# Fitting a helical minibinder to a mixed polar and nonpolar surface

A protein surface that mixes oily side chains, charges and exposed backbone poses an awkward problem. A binder has to cover the nonpolar parts while finding partners for the polar groups it takes away from water. This 69-residue minibinder faced such a site on a pyridoxamine 5'-phosphate oxidase family protein from Actinomycetes.

The target: MGTTDPGTDVKPVLIDLDEDTCWQLLETVSVGRLAWVDAQGPVVVPVNLAVSAGSVVVRTAAYSTIAREVDDSRVAVEVDLFDDQARTGWSVLVRGVARVLLEPAPADAPTAWPTGTKSATVRIRPTKVTGRRLARPV

The starting binder: SKTVAELGAESAELMEKYAVNGGLPEDKKAVIAKVVEFINLARSLGVENLSPEDKDAYRRYKNLYKRLQ

Folding the sequences together gives this model.
Amino acid sequence: MGTTDPGTDVKPVLIDLDEDTCWQLLETVSVGRLAWVDAQGPVVVPVNLAVSAGSVVVRTAAYSTIAREVDDSRVAVEVDLFDDQARTGWSVLVRGVARVLLEPAPADAPTAWPTGTKSATVRIRPTKVTGRRLARPV
Amino acid sequence: SKTVAELGAESAELMEKYAVNGGLPEDKKAVIAKVVEFINLARSLGVENLSPEDKDAYRRYKNLYKRLQ
Repeated sequence: MGTTDPGTDVKPVLIDLDEDTCWQLLETVSVGRLAWVDAQGPVVVPVNLAVSAGSVVVRTAAYSTIAREVDDSRVAVEVDLFDDQARTGWSVLVRGVARVLLEPAPADAPTAWPTGTKSATVRIRPTKVTGRRLARPV
Repeated sequence: SKTVAELGAESAELMEKYAVNGGLPEDKKAVIAKVVEFINLARSLGVENLSPEDKDAYRRYKNLYKRLQ
């Protein structure tokens, strides 16, 4: 009586990604989230992002806060994509140190997604890159 | 006749499959093939003629191609 349908009641599993795959996945996206801690606690904002020369470069419309609070501080960049129907997906977390870049934005900065707004550009030197995939058991 | 944007979306989809399925060689070959298709179309249109978003994608998928070698 072991003939239950495969796939029913099967819980997906989280599996670590190697670092190379994390960097490969980061090249397929242009948006993510920048996180840091200020006096009020954790802060997370959406950003446009690009990978360049072993760093992550982000742009965000929250430029006045970013310029004052993020420079020379520890930050994280998070990207994910999940398919609720297939119960699959992935996430990547880049922990690093931020450096706010002066205008004009460097050539390797991503295009700011909300057009017509002023943005801050930040380069993150990674100190740790981790990722997970959500997969169905074979 | 696919657009640059459509090839980019397909490249991302195939890269996700490669990552989620644990890095199978056939999935890697599929990513590389689609990324090359993207790069060739972008170059044929003239990279300087692309929108800012498509220029960003071109840079990203050139980097992805290098990373997969």

All structures and outcomes here were computed rather than measured. Each variant was made from the current lead, the best design up to that point, and compared with it.

In the starting model, the binder's first and third helices met a target helix around Gln24, Leu25, Glu27 and Thr28. Helix 1 also reached target strands bearing Trp90 and Arg133, while helix 3 extended to a target loop around Thr111.

## The end of helix 3 and the body of helix 1

Leu68 to Arg was predicted to be strongly unfavorable for binding. The leucine, near the end of helix 3, had rested against target Gln24, and with arginine the binder could no longer be placed reliably. A long, charged side chain may be a poor replacement for that compact nonpolar contact.

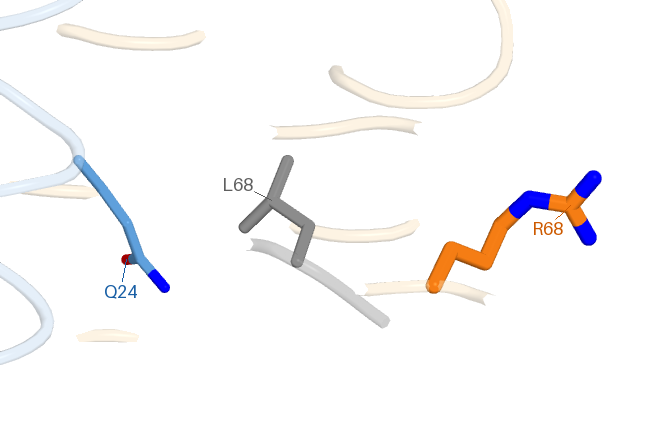
Leu68 to Arg, overlaid on the earlier pose, with the old side chain in gray, the new one in orange and target Gln24 in blue. Each close-up shows one of several predicted models, with close polar atoms joined by dashes; the text follows the consensus of the predictions, so the two can differ.

In silico, the Glu13 to Ala variant's affinity improved over the current lead. Neither side chain at this helix 1 position made steady contact with the target, so the contacts do not explain the gain, though alanine's preference for helices may have helped. Ala13 was carried forward.

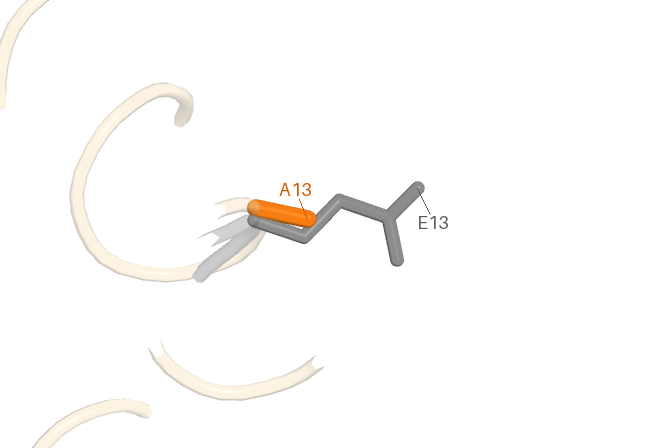
Glu13 to Ala, with no target residue close enough to be drawn.

Here is what Leu68 to Val did to this binder: it sharply lowered predicted affinity. No dependable pose emerged. Valine is nonpolar like leucine, but it is shorter and less comfortable in a helix, so it may have failed to reach target Gln24.

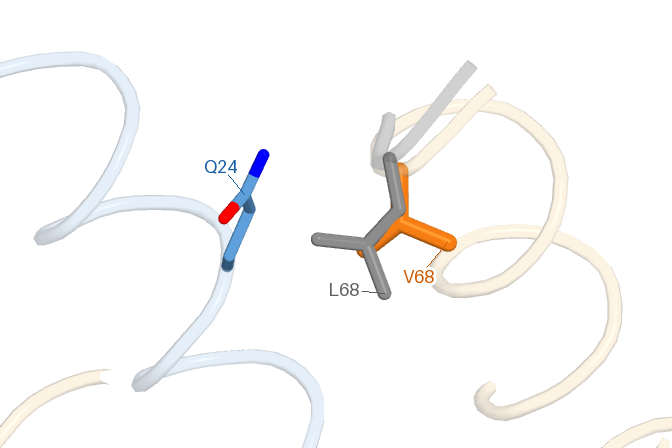
Leu68 to Val beside target Gln24.

With Ala19 changed to Val, the binder's modelled grip on the target tightened. Alanine had touched only target Leu25, whereas valine also reached from helix 1 to target Leu17, Thr21 and Arg133, suggesting that its extra methyl groups filled spare room. Elsewhere, binder Glu16 gained contact with target Leu81, and binder Arg60 lost a hydrogen bond to the backbone of target Val29. Val19 joined Ala13 in the current lead.

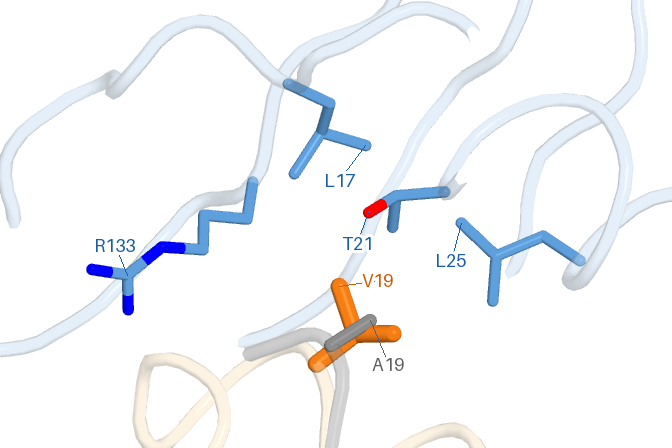
Ala19 to Val among target Leu17, Thr21, Leu25 and Arg133.

## The target's loop and strands

After Arg59 to Tyr, predicted binding deteriorated badly. This helix 3 arginine had only grazed target Ala107, Asp108 and Ala109, yet the variant had no convincing bound arrangement. Perhaps its positive charge complemented Asp108, or the stiff aromatic ring fitted poorly beside the loop.

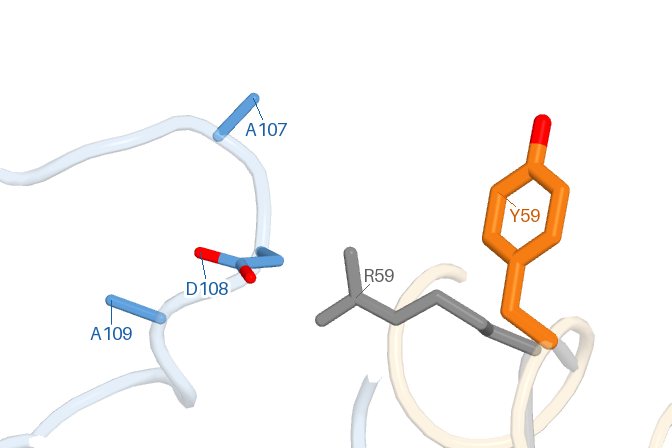
Arg59 to Tyr near target Ala107, Asp108 and Ala109.

Val20 to Ile is worth a look, because it left predicted binding about where it was. Isoleucine kept this helix 1 position's contacts with target Thr88 and Gly89 and its backbone hydrogen bond to target Arg133, but not the contact with target Ala135. Binder Arg60 regained its bond to the target Val29 backbone, while binder Glu16 lost touch with target Leu81. The extra carbon apparently bought nothing, and Val20 stayed.

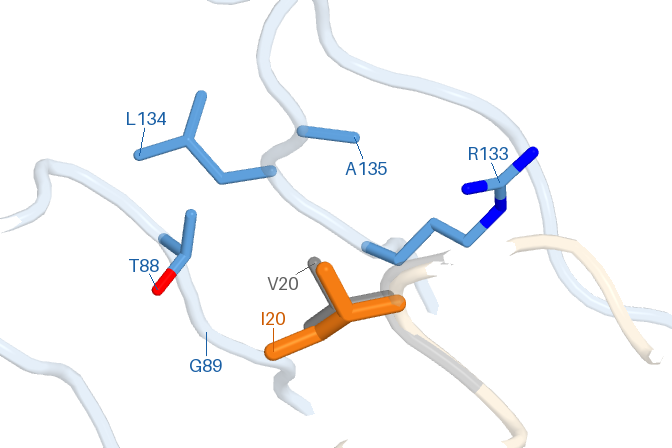
Val20 to Ile with target Thr88, Gly89, Arg133, Leu134 and Ala135.

## Along the target helix

Asn63 to Gln was computed to be highly unfavorable for binding. Asparagine had sat against target Glu27 from the middle of helix 3, and the variant's placement was uncertain. Glutamine offers the same amide one carbon farther out, which suggests that length mattered here.

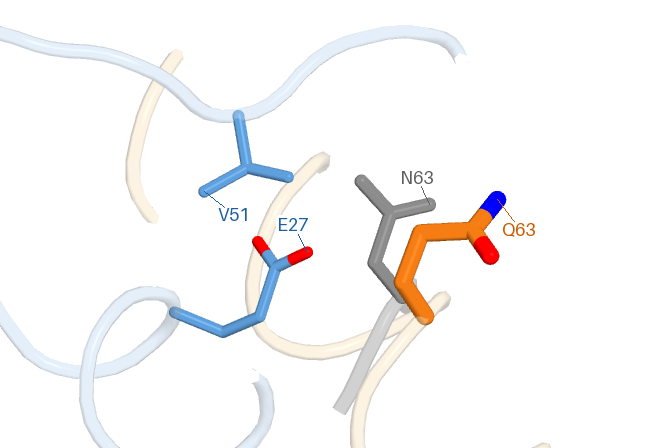
Asn63 to Gln, overlaid on the earlier pose, with target Glu27 and Val51.

The Arg67 to Glu variant's computed affinity fell far below that of the current lead. Arginine had lain against target Trp23 and Gln24 and formed a salt bridge with target Glu27. No trustworthy pose remained, plausibly because the substitution removed that bridge and set two negative charges side by side.

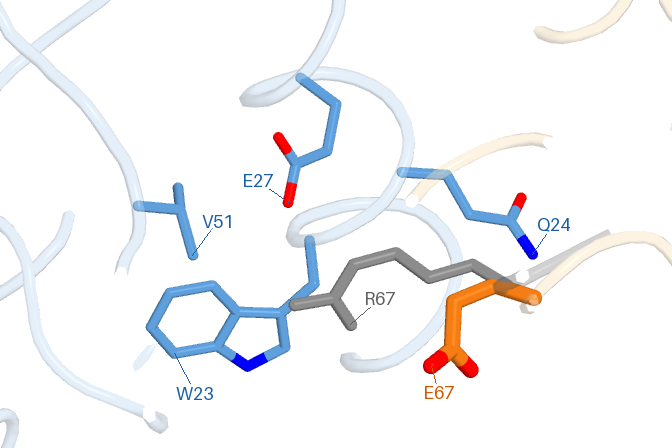
Arg67 to Glu, overlaid on the earlier pose, with target Trp23, Gln24 and Glu27.

Changing Arg67 to Met lowered predicted affinity steeply and left the binding mode unresolved. Methionine can mimic arginine's flexible hydrocarbon stem but cannot pair with target Glu27. Merely avoiding repulsion seems not to have been enough.

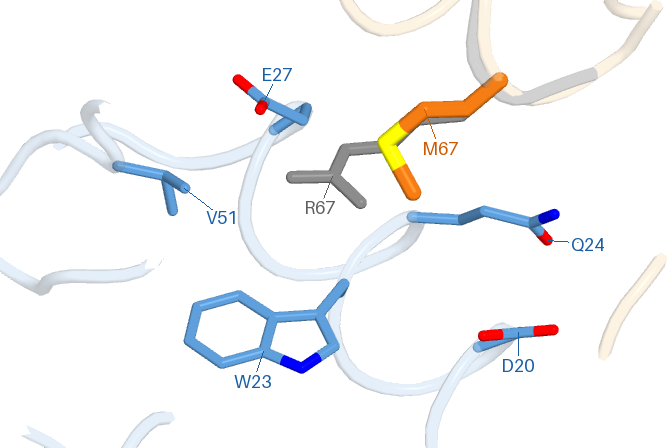
Arg67 to Met, overlaid on the earlier pose, with target Asp20, Trp23, Gln24 and Glu27.

The modelled grip of the Met15 to Trp variant loosened greatly. From helix 1, methionine had spread across target Gln24, Leu25 and Thr28. Tryptophan yielded no reliable complex, perhaps because its broad, rigid ring could not follow the contour that a flexible chain had fitted.

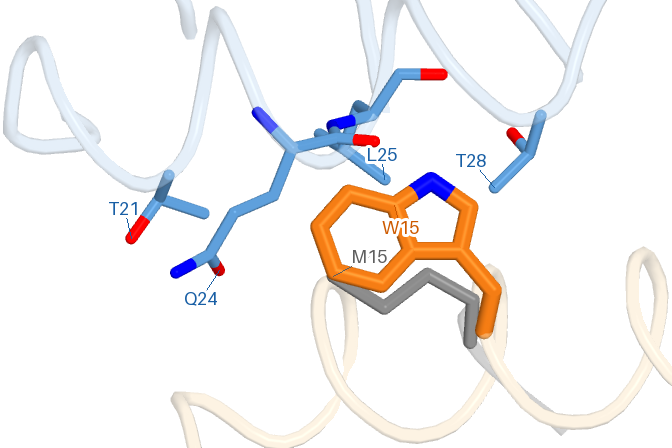
Met15 to Trp, overlaid on the earlier pose, with target Thr21, Gln24, Leu25 and Thr28.

Following Leu64 to His, computed binding deteriorated severely. Like Leu68 one turn along helix 3, this leucine had leaned on target Gln24, and the variant found no clear seat. A polar ring probably covers the glutamine's carbon chain less well than leucine does.

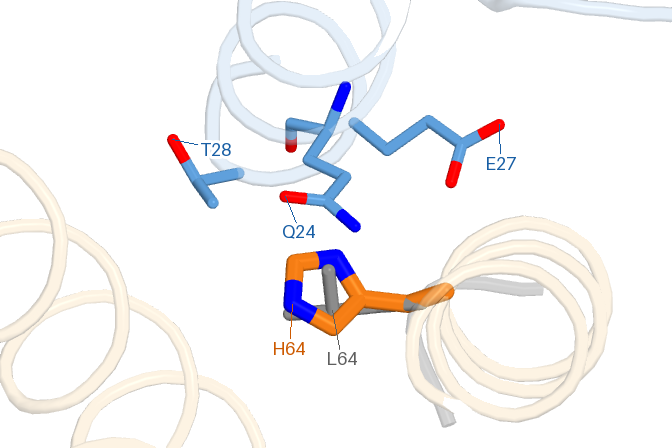
Leu64 to His near target Gln24, Glu27 and Thr28.

## The polar stretch of helix 3

Asp56 to Val deserves attention because it greatly impaired predicted binding. Aspartate had hydrogen-bonded to both the backbone and the side chain of target Thr111. Valine's side chain can do neither, and losing that tether may be why the binder's position became uncertain.

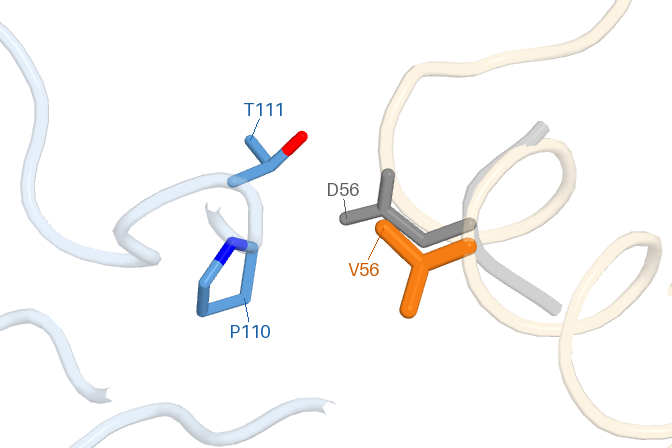
Asp56 to Val, overlaid on the earlier pose, with target Pro110 and Thr111.

Arg60 to Lys was predicted to be very unfavorable for binding. Arginine had nestled against target Glu27 and Val29 and donated a hydrogen bond to the Glu27 backbone. Lysine kept the charge but gave no credible pose, pointing to a need for arginine's reach and flat, hydrogen-bonding tip.

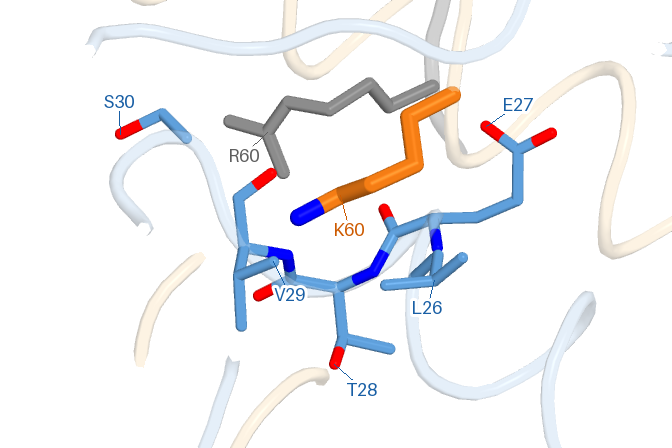
Arg60 to Lys, overlaid on the earlier pose, with target Leu26 through Ser30.

In silico, the Asn63 to Lys variant's affinity declined sharply relative to the current lead. A positive charge might seem a natural replacement for an asparagine touching target Glu27, but the complex could not be modelled with confidence. As with glutamine, the longer side chain may not have fitted.

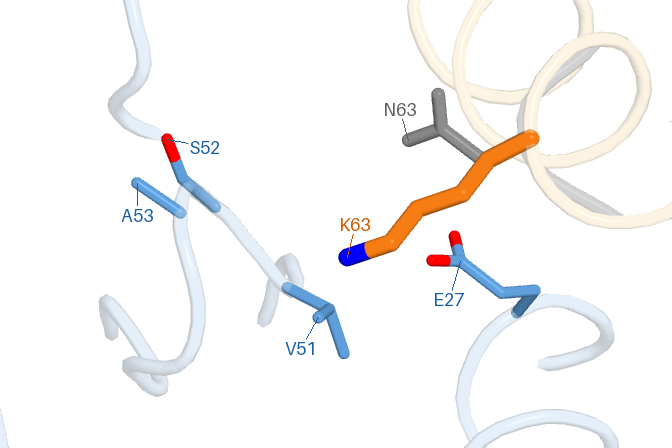
Asn63 to Lys, overlaid on the earlier pose, with target Glu27, Val51, Ser52 and Ala53.

## Across both contact helices

Here is what Met15 to Ile did: it cut predicted affinity heavily. Methionine's contacts with target Gln24, Leu25 and Thr28 gave way to an ill-defined complex. Together with the tryptophan result, this suggests that the position needed a slender, unbranched chain as well as nonpolar character.

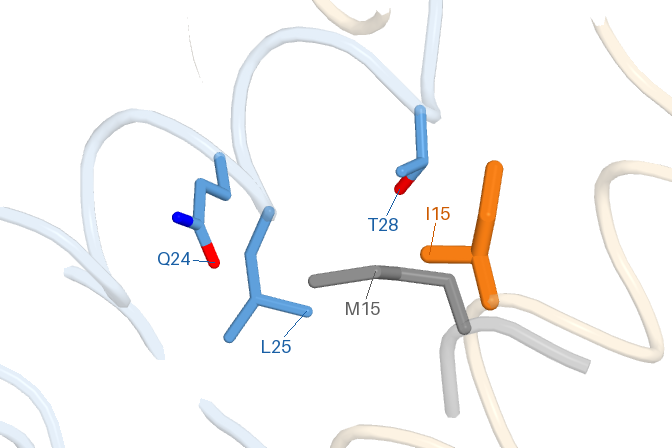
Met15 to Ile with target Gln24, Leu25 and Thr28.

With Arg67 changed to Tyr, the predicted grip became far looser. Tyrosine still lay against target Trp23 and Gln24 and touched target Glu27, but the salt bridge was gone. Binder Asn63 gained a hydrogen bond to that glutamate, and binder Val20 lost contact with target Ala135. Glutamate, methionine and tyrosine all lack arginine's positive charge, making the missing bridge the likeliest shared cause.

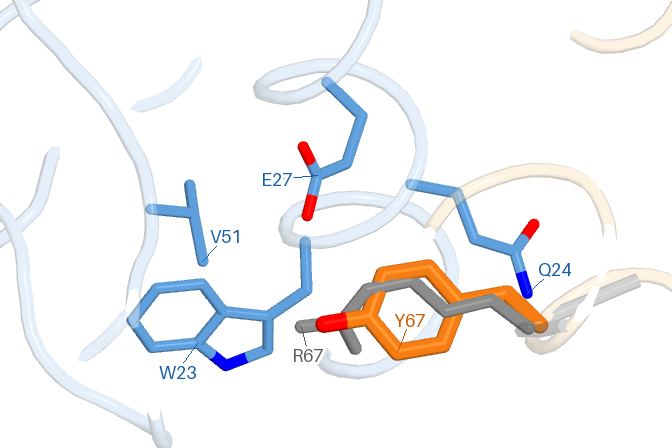
Arg67 to Tyr with target Trp23, Gln24, Glu27 and Val51.

After Asn21 to Glu, modelled binding deteriorated drastically. This helix 1 asparagine had just brushed target Arg133, and although glutamate could in principle pair with it, no settled pose appeared. So slight an original contact does not explain so large a loss.

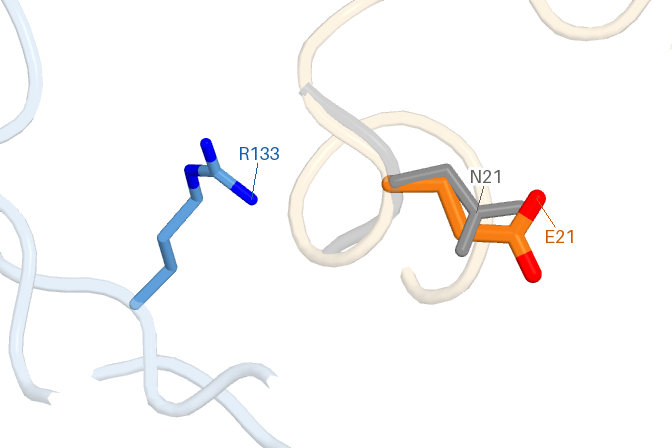
Asn21 to Glu, overlaid on the earlier pose, beside target Arg133.

Leu68 to Lys merits a look, because it severely impaired predicted binding. Without leucine against target Gln24, the binder's placement was again doubtful. Arginine, valine and lysine had all fared poorly, implying that both leucine's shape and its nonpolar character counted.

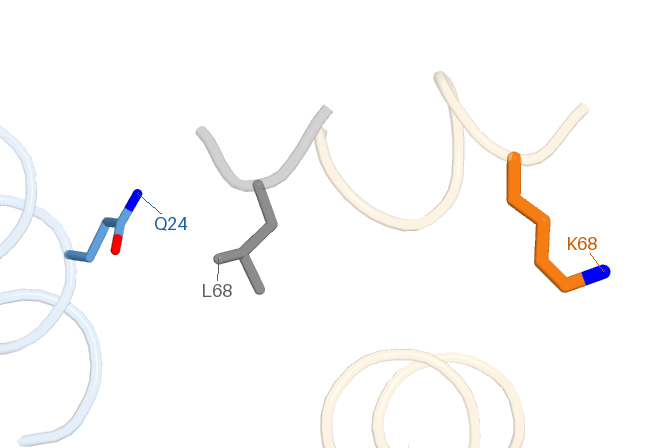
Leu68 to Lys, overlaid on the earlier pose, beside target Gln24.

Glu16 to Ser was predicted to be favorable for binding. Glutamate had pressed against target Leu81 and Trp90 from helix 1, whereas serine formed a hydrogen bond with Trp90. A small, neutral hydroxyl probably suited these largely nonpolar neighbors better than a carboxylate, which is costly to take out of water. Although binder Val20 lost its contact with target Ala135, Ser16 was kept.

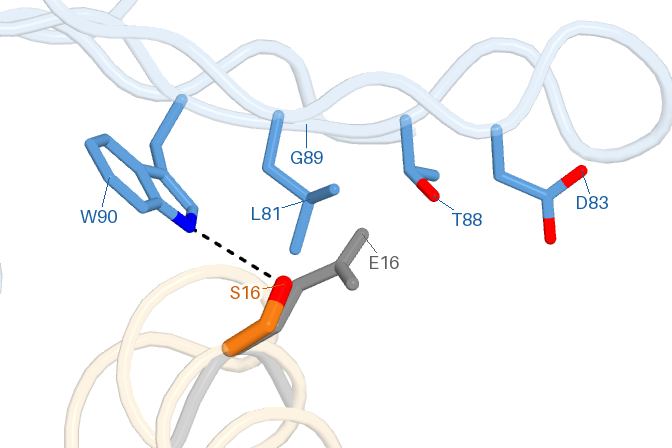
Glu16 to Ser with target Leu81, Asp83, Thr88, Gly89 and Trp90.

## The interface as a whole

The best design combined Glu13 to Ala, Ala19 to Val and Glu16 to Ser. It was predicted to bind far better than the starting binder, and its interface was modelled with confidence.

Its sequence: SKTVAELGAESAALMSKYVVNGGLPEDKKAVIAKVVEFINLARSLGVENLSPEDKDAYRRYKNLYKRLQ

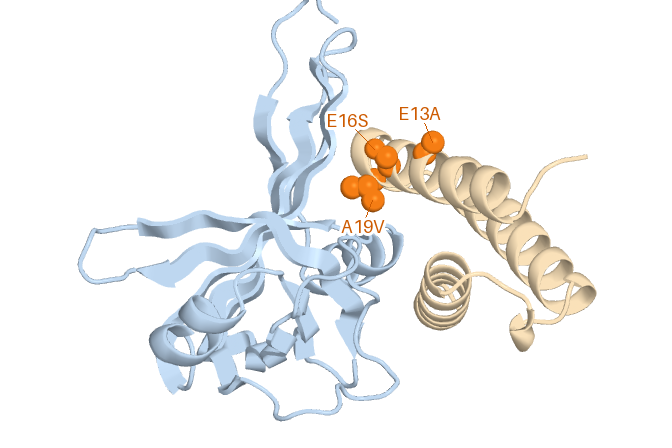
The final complex, with the target in pale blue, the binder in pale orange and the side chains that differ from the start as orange spheres.

On binder helix 1, the predictions favor a flexible methionine at 15 across the target helix, a small hydrogen-bonding serine at 16 beside target Trp90, and valine at 19 against target Leu17, Thr21 and Leu25. Position 20 accepts valine or isoleucine, with its backbone bonded to target Arg133. Alanine at 13 and asparagine at 21 are each preferred to glutamate, for reasons the contacts leave open.

On binder helix 3, they favor Asp56 bonded to target Thr111, Arg59 near target Asp108, and leucines at 64 and 68 over target Gln24. Target Glu27 is best met by binder Arg60 at its backbone, a short Asn63 alongside and Arg67 opposite its charge. The predictions argue against removing that salt bridge, putting rings at 15, 59 or 64, or adding a charge simply because an opposite one lies nearby. Even conservative substitutions, such as lysine at 60 or glutamine at 63, are expected to be costly on this helix.